A histidine on a β-strand sits in the middle of this site on a Rhodococcus toxin, with hydrophobic side chains around it and an arginine nearby. The binder is an antibody Fv.

Target: MSGDAGIYAAEHHVYVADLDHDNPARQFRLGVDPNERLLELVVLRYDSGNELLIHAMKARSQDVDLL

Starting Fv: VH: EVQLVESGAEVKKPGSSVKVSCKASGDSFSYSELSWVRQAPGQGLEWMGGIYLDDDETNYAQKFQGRVTITADESTSTAYMELSSLRSEDTAVYYCARLTIDPSVGRPTLEITAVWGQGTTVTVSS VL: QSALTQPASVSGSLGQSVTISCTGSSSNIGGYYIVSWYQQHPGKAPNLMIYDIIRASGVSNRFSGSKSGNTASLTISGLQAEDEADYYCSSGPYGSPGVFGGGTKLTVL

Computed backbone of the complex, before any changes:
Amino acid sequence: MSGDAGIYAAEHHVYVADLDHDNPARQFRLGVDPNERLLELVVLRYDSGNELLIHAMKARSQDVDLL
Amino acid sequence: EVQLVESGAEVKKPGSSVKVSCKASGDSFSYSELSWVRQAPGQGLEWMGGIYLDDDETNYAQKFQGRVTITADESTSTAYMELSSLRSEDTAVYYCARLTIDPSVGRPTLEITAVWGQGTTVTVSS
Amino acid sequence: QSALTQPASVSGSLGQSVTISCTGSSSNIGGYYIVSWYQQHPGKAPNLMIYDIIRASGVSNRFSGSKSGNTASLTISGLQAEDEADYYCSSGPYGSPGVFGGGTKLTVL
Repeated sequence: MSGDAGIYAAEHHVYVADLDHDNPARQFRLGVDPNERLLELVVLRYDSGNELLIHAMKARSQDVDLL
Repeated sequence: EVQLVESGAEVKKPGSSVKVSCKASGDSFSYSELSWVRQAPGQGLEWMGGIYLDDDETNYAQKFQGRVTITADESTSTAYMELSSLRSEDTAVYYCARLTIDPSVGRPTLEITAVWGQGTTVTVSS
Repeated sequence: QSALTQPASVSGSLGQSVTISCTGSSSNIGGYYIVSWYQQHPGKAPNLMIYDIIRASGVSNRFSGSKSGNTASLTISGLQAEDEADYYCSSGPYGSPGVFGGGTKLTVL
């Protein structure tokens, strides 16, 4: 999957949950890419407010249960 | 546990091609990029390119664009790297590598692992 | 394309700390790219130590990563003999190492 699709989906999320309380904050998201695929994502959130996408893949069956 | 097993060593003549395989064993749920990284004797690591196993999207380092072809066969869990027009400078160990990130909700930590193949030595000599 | 610059070598004594720098540009460290750190012992495949600033699974907490501006840093505290190795930074999009730095040889005195 391309990096652009992952970034798009991270911005078009339908589910968000915090993973652990480490620094930076680590956030699990489910988002929809431009081709309407549901993606599983992890975004780092720094104290500055900056975000960094570190993981994206097609959502797994277990992810669907979260919606 | 995921393991990556590469094909055996190769000795090639200049101008020929080499195709190295990388077979993944274990859980197939990881869909991150599988990358090819080489290292010439006494030199540093050099990323060649990679493939996303879920849609076969490839990315190549500019240096190798046009000479490298990376493919995957999902049914056998095997990735391939083919390097054409070989030169003596292509003598190196060729590694495949895969990053796995498991962000399961409800787990206390984010698990990040990387698995590397054992390396395939390719020697290019006349 | 901007190279990632690492010092060729660093050294430290047993029990001390060392820091290895990796400097690039806003297009390969300060952007959406992820900097990673790898350890390589002679004759072996590299091992992922740090992904962004997060330790890979099983990596000792003596290893820590940080970044500021266009520089990422790997800090190794409580140096041990087995830490003597080559260390590489890399920068690429998620899931990929991308471009590698030239490597830093760490000598433990």

All structures and outcomes here are model predictions, and none has been checked at the bench. HC and LC mark the Fv's heavy and light chains, numbered sequentially rather than by an antibody scheme. Residues without a prefix, like that histidine, H55, are the target's. The starting Fv is the current lead until a mutant beats it, and only then do swaps carry forward.

HC F29Y + LC G95F changes two residues with no lasting hold on the target. If these swaps go ahead, the current lead is predicted to remain the better binder. LC F95 reaches L53, I54 and H55, but neighbouring LC Y94 loses its hydrogen bond to S2, and LC K67 leaves Y46. The added ring may disturb a patch that is already occupied.

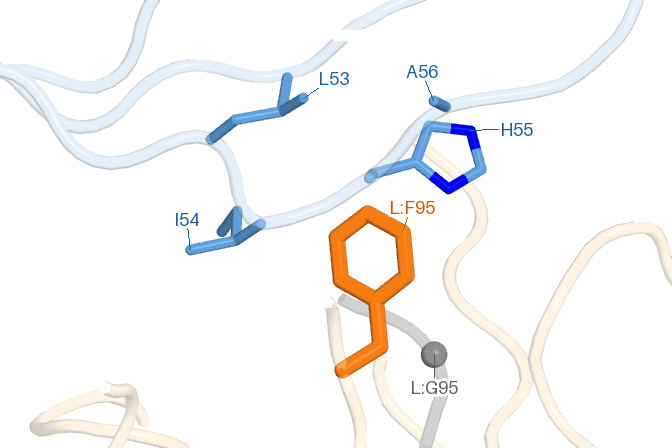
LC G95F beside target L53, I54, H55 and A56, with the old side chain gray, the new one orange and target residues blue. In every panel, a dashed line is a polar contact in that particular model; the text counts only contacts that most of the models share.

HC D54E + LC D52I replaces two hydrogen-bonding aspartates: the first bonds to the M1 backbone, the second to Y46 while resting on L44 and L52. With these swaps, predicted affinity falls. HC E54 forms a salt bridge with K58 and LC I52 touches L44 and I54, which apparently does not repay the lost hydrogen bonds.

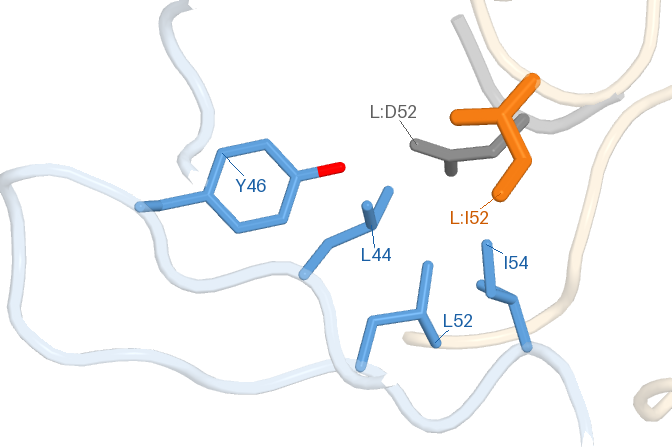
LC D52I beside target L44, Y46, L52 and I54.

HC P103V + LC I53A alters a proline seated on F28, E40, V42 and H55, and an isoleucine against P24. Versus the current lead, the predicted advantage goes to the mutant, which takes over. HC V103 trades H55 for L19 and hydrogen-bonds to R60 through its backbone, while LC A53 still reaches P24 with less bulk. Either swap could be responsible.

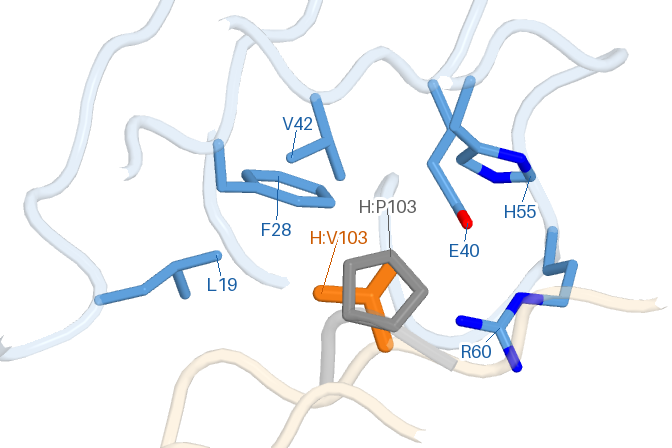
HC P103V among target L19, F28, E40, V42, H55 and R60.

HC V103N + HC P108M + LC Y51L + LC I54W changes that valine, a proline on L19 and D20, a tyrosine bonded to the target's I54 backbone, and an isoleucine on R26. The mutant is predicted to associate far less readily than the current lead. HC N103 bonds to D63 but keeps only F28 of its old partners, and HC M108 and LC L51 barely reach the target. LC W54 adds V42 and I54, probably too little to offset the lost packing.

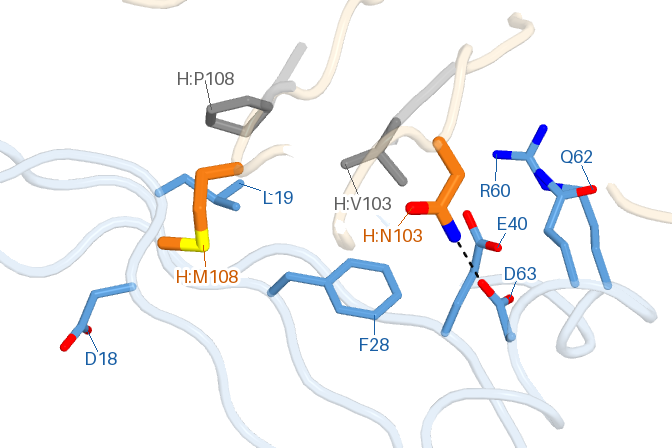
HC V103N + HC P108M near target D18, L19, F28, R60 and D63.

HC E57R + HC I101F + HC D102R + LC D52G replaces, respectively, contacts with S2 and H55, a salt bridge to R60, and a hold on L44 and Y46. Computed affinity decreases relative to the current lead. HC R57 pairs with D4 and HC F101 keeps H55, but HC R102 and LC G52 hardly engage. Arginine likely suits R60 poorly, and glycine has no side chain to offer Y46.

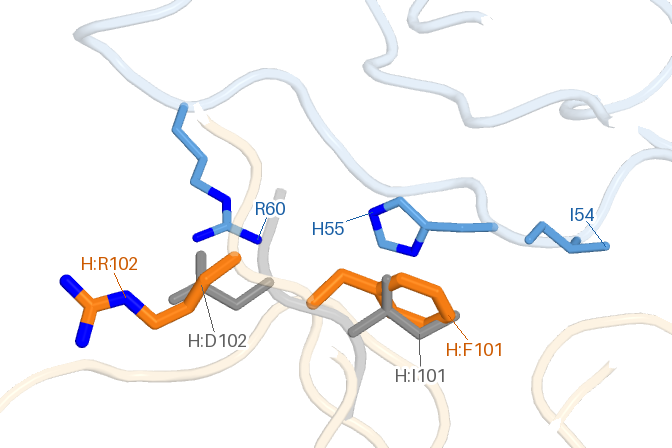
HC I101F + HC D102R beside target I54, H55 and R60.

HC V103P + LC Y94L removes the valine on the F28 patch and a tyrosine that spans L53 through A56 and bonds to the M1 backbone. Set against the current lead, this is a weaker binder in the model. The proline regains its original contacts, while LC L94 loses A56 and the hydrogen bond. I suspect the missing ring and hydroxyl, though neither swap is isolated.

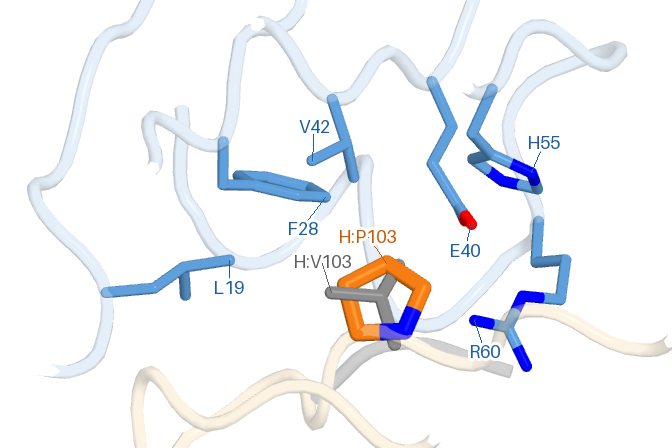
HC V103P among target L19, F28, E40, V42, H55 and R60.

HC Y31I + LC Y32F changes one tyrosine lying on M57 and another grazing N50, E51 and L52. If both swaps are made, the current lead is expected to be roughly matched, so it stays. HC I31 lets go of M57 and LC F32 remains marginal, suggesting that neither tyrosine carries much load.

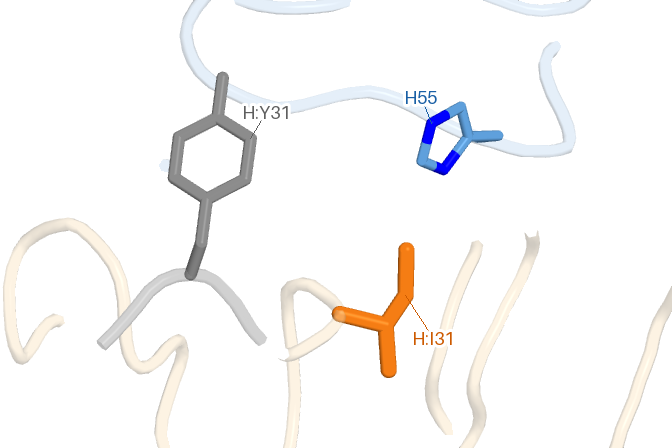
HC Y31I near target H55, with the old binder laid onto the new pose.

HC Y31F + HC V103W + LC A53F + LC Y94K alters the residues on M57, the F28 patch, P24 and the H55 strand. Through these swaps, predicted affinity falls sharply. The model cannot place this mutant reliably, so there are no new contacts to interpret. Oversized rings and a charge on a largely hydrophobic strand are only plausible explanations.

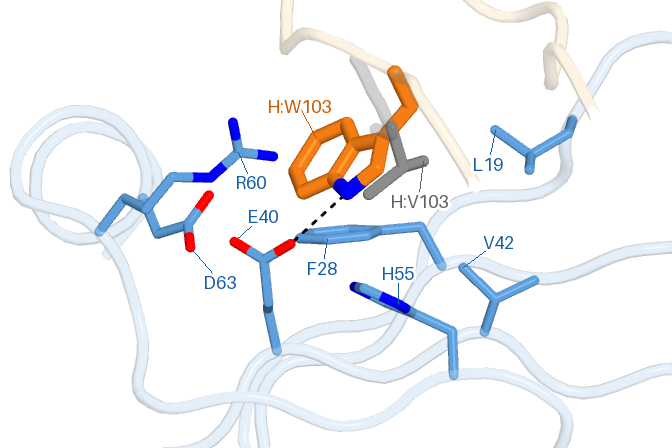
HC V103W with target L19, F28, E40, V42, H55, R60 and D63.

HC D55E + HC P108A + LC Y32F + LC I34L involves an aspartate on M1, the proline on L19 and D20, the grazing tyrosine, and an isoleucine on L52 and I54. Against the current lead, predicted binding is about a tie, and nothing is kept. HC E55 gains a salt bridge to R37 and HC A108 a backbone bond to D20. However, LC L34 loses L52 and HC V103 slips off E40 and V42, so gains and losses may cancel.

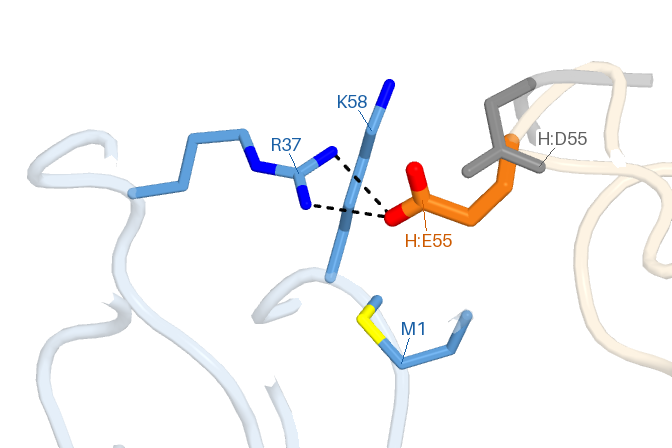
HC D55E near target M1, R37 and K58, with the old binder laid onto the new pose.

HC S32A + HC D54I changes a serine with no steady partner and the aspartate bonded to M1. This mutant is predicted to associate more readily, and it becomes the current lead. HC A32 stays out of contact, while HC I54 settles on L39, A56 and M57, and the target's N-terminus finds hydrogen bonds to HC E57 and HC N59. The hydrophobic packing could explain the gain, as could an indirect effect of the alanine.

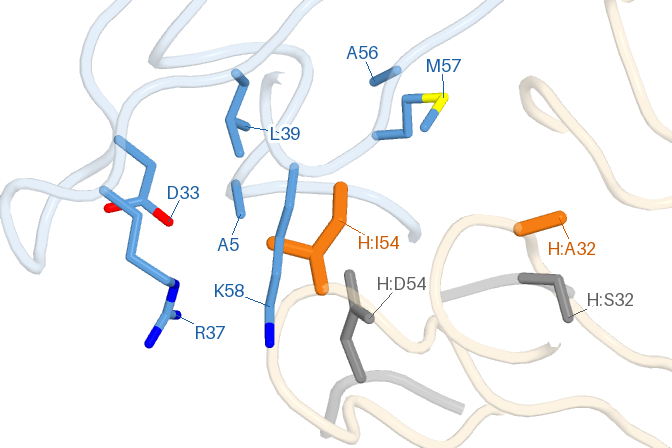
HC S32A + HC D54I near target R37, L39, A56, M57 and K58.

HC I101V + LC Y94A trims an isoleucine on H55 and the tyrosine covering L53 through A56, now bonded to the G3 and G6 backbones. Modelled affinity is greatly decreased relative to the current lead. HC V101 keeps H55, but LC A94 only brushes L53, and HC I54 loses A56 and M57. Uncovering the strand is the likeliest cause.

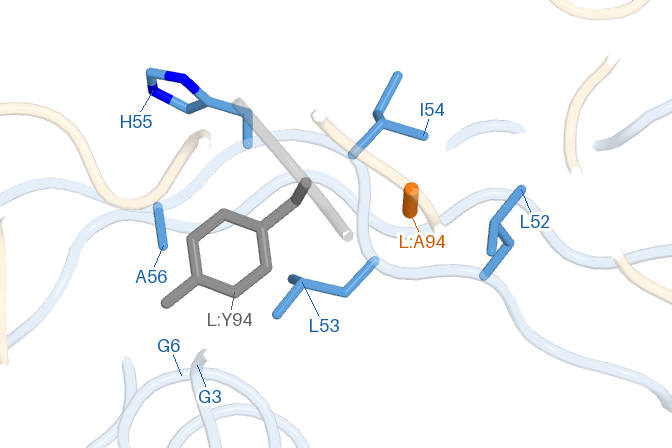
LC Y94A beside target G3, G6 and L52 through A56.

HC Y31F + HC I54L + HC E57Q + HC V105E changes a tyrosine skimming A56 and M57, the new isoleucine on L39, A56 and M57, a glutamate on S2 and G3, and a valine on A17, F28 and L66. Next to the current lead, the mutant is a far weaker predicted binder. HC F31 contacts M57 and K58, HC L54 shifts to K58, HC Q57 loses G3, and HC E105 disengages. A carboxylate probably fits the valine's hydrophobic patch badly, though the other swaps may share the blame.

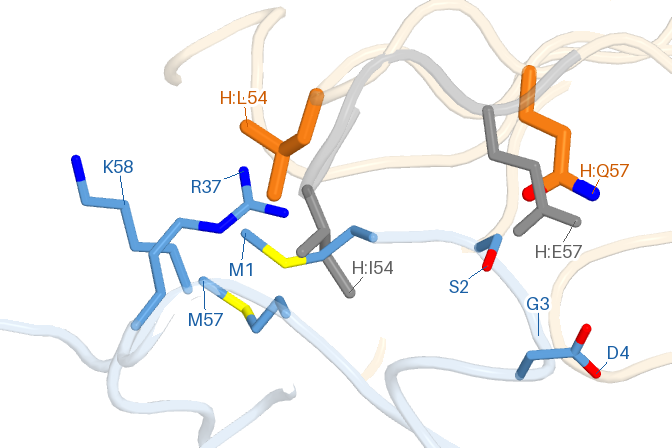
HC I54L + HC E57Q near target M1, S2, G3, M57 and K58.

HC I54W + HC S104R enlarges the same isoleucine and a serine just within reach of L19. If these swaps go in, predicted binding will be about level, so the current lead stands. HC W54 keeps L39 and M57, suggesting there is room for a ring. HC R104 sits near the like charge of R60 with no evident net cost.

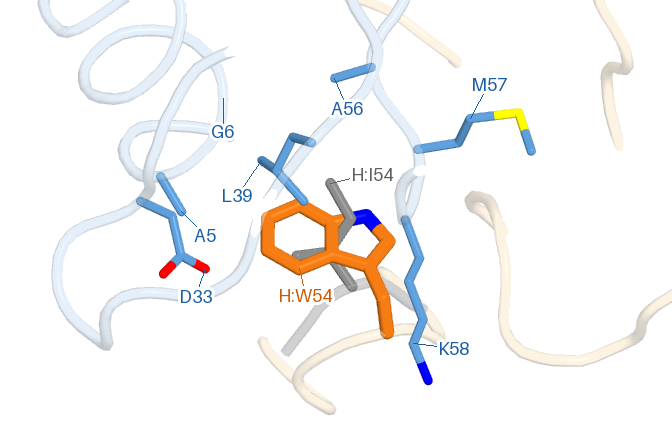
HC I54W near target D33, L39, A56, M57 and K58.

HC F29Y + HC I54D + HC V103P + HC P108G changes a noncontacting phenylalanine, the isoleucine on L39, A56 and M57, the valine on L19, F28 and V42, and the proline on D20. Through these swaps, predicted affinity rises, and the mutant becomes the current lead. HC Y29 has no steady partner, and HC D54 hydrogen-bonds to M1 and K58. HC P103 covers F28, E40, V42 and H55 while keeping the backbone bond to R60, with which HC D102 pairs again. HC G108 bonds backbone to backbone with D20, as alanine does, plausibly because both have the amide hydrogen that proline lacks. No single swap can claim the gain.

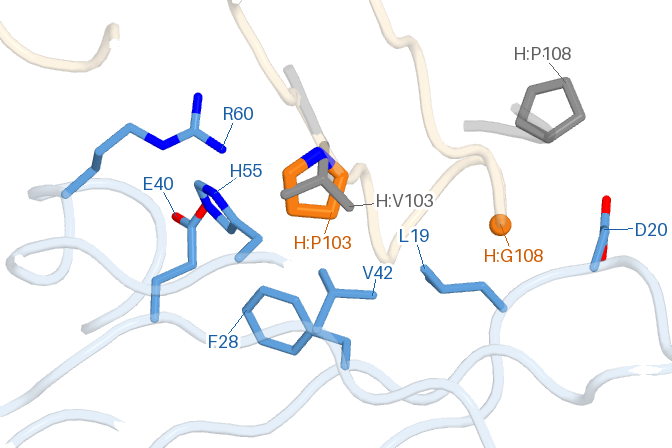
HC V103P + HC P108G among target L19, D20, F28, V42, H55 and R60.

LC Y33N + LC I34L alters a tyrosine at the edge of L52 and the isoleucine on L52 and I54. Mutant versus current lead is roughly a draw in predicted binding, and neither swap is kept. Both new residues make much the same contacts as the old ones, which may be why.

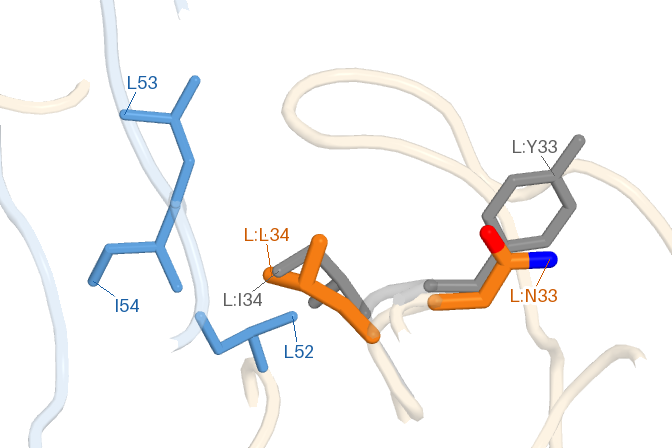
LC Y33N + LC I34L beside target L52, L53 and I54.

HC P103V + HC S104N replaces the proline on F28, E40, V42 and H55 and the serine near L19. The mutant is expected to associate less readily than the current lead. HC V103 picks up L19 but loses E40, V42 and H55, while HC N104 stays peripheral. Proline seems to fill the site better in this background, so valine's earlier success may reflect LC I53A or a different loop context.

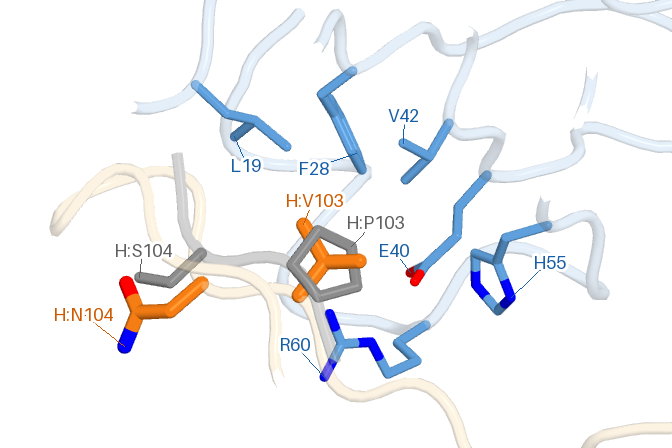
HC P103V + HC S104N among target L19, F28, E40, V42, H55 and R60.

The best design overall differs from the start by HC F29Y + HC S32A + HC P108G + LC I53A. It is predicted to bind far better than the start, with a confidently modelled interface.

Final Fv: VH: EVQLVESGAEVKKPGSSVKVSCKASGDSYSYAELSWVRQAPGQGLEWMGGIYLDDDETNYAQKFQGRVTITADESTSTAYMELSSLRSEDTAVYYCARLTIDPSVGRGTLEITAVWGQGTTVTVSS VL: QSALTQPASVSGSLGQSVTISCTGSSSNIGGYYIVSWYQQHPGKAPNLMIYDAIRASGVSNRFSGSKSGNTASLTISGLQAEDEADYYCSSGPYGSPGVFGGGTKLTVL

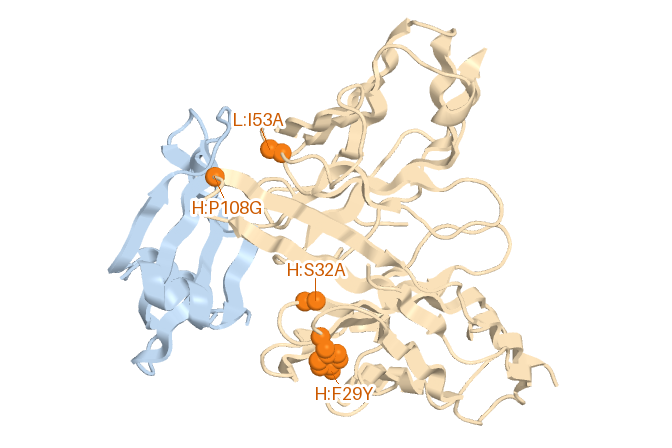
The whole final complex, with the target pale blue, the binder pale orange and the side chains that differ from the start as orange spheres.

For this target, the predictions favor tyrosines along the H55 strand: LC Y94 covering L53 through A56 while bonding to the N-terminal backbone, and LC Y51 bonding to the target's I54. The F28 patch prefers compact nonpolar side chains, HC P103 and HC V105, with HC I101 alongside on H55. Aspartates suit the polar partners, HC D102 for R60 and LC D52 for Y46. HC position 54 can work through either aspartate's hydrogen bonds or isoleucine's packing, and small residues fit at HC 108 and LC 53.

Since swaps always come in groups, the warnings are inferences too. The predictions argue against replacing LC Y94, adding a ring at LC 95, putting polar or oversized residues on the F28 patch, reversing the charge at HC 102, and giving up the LC D52 hydrogen bond to Y46.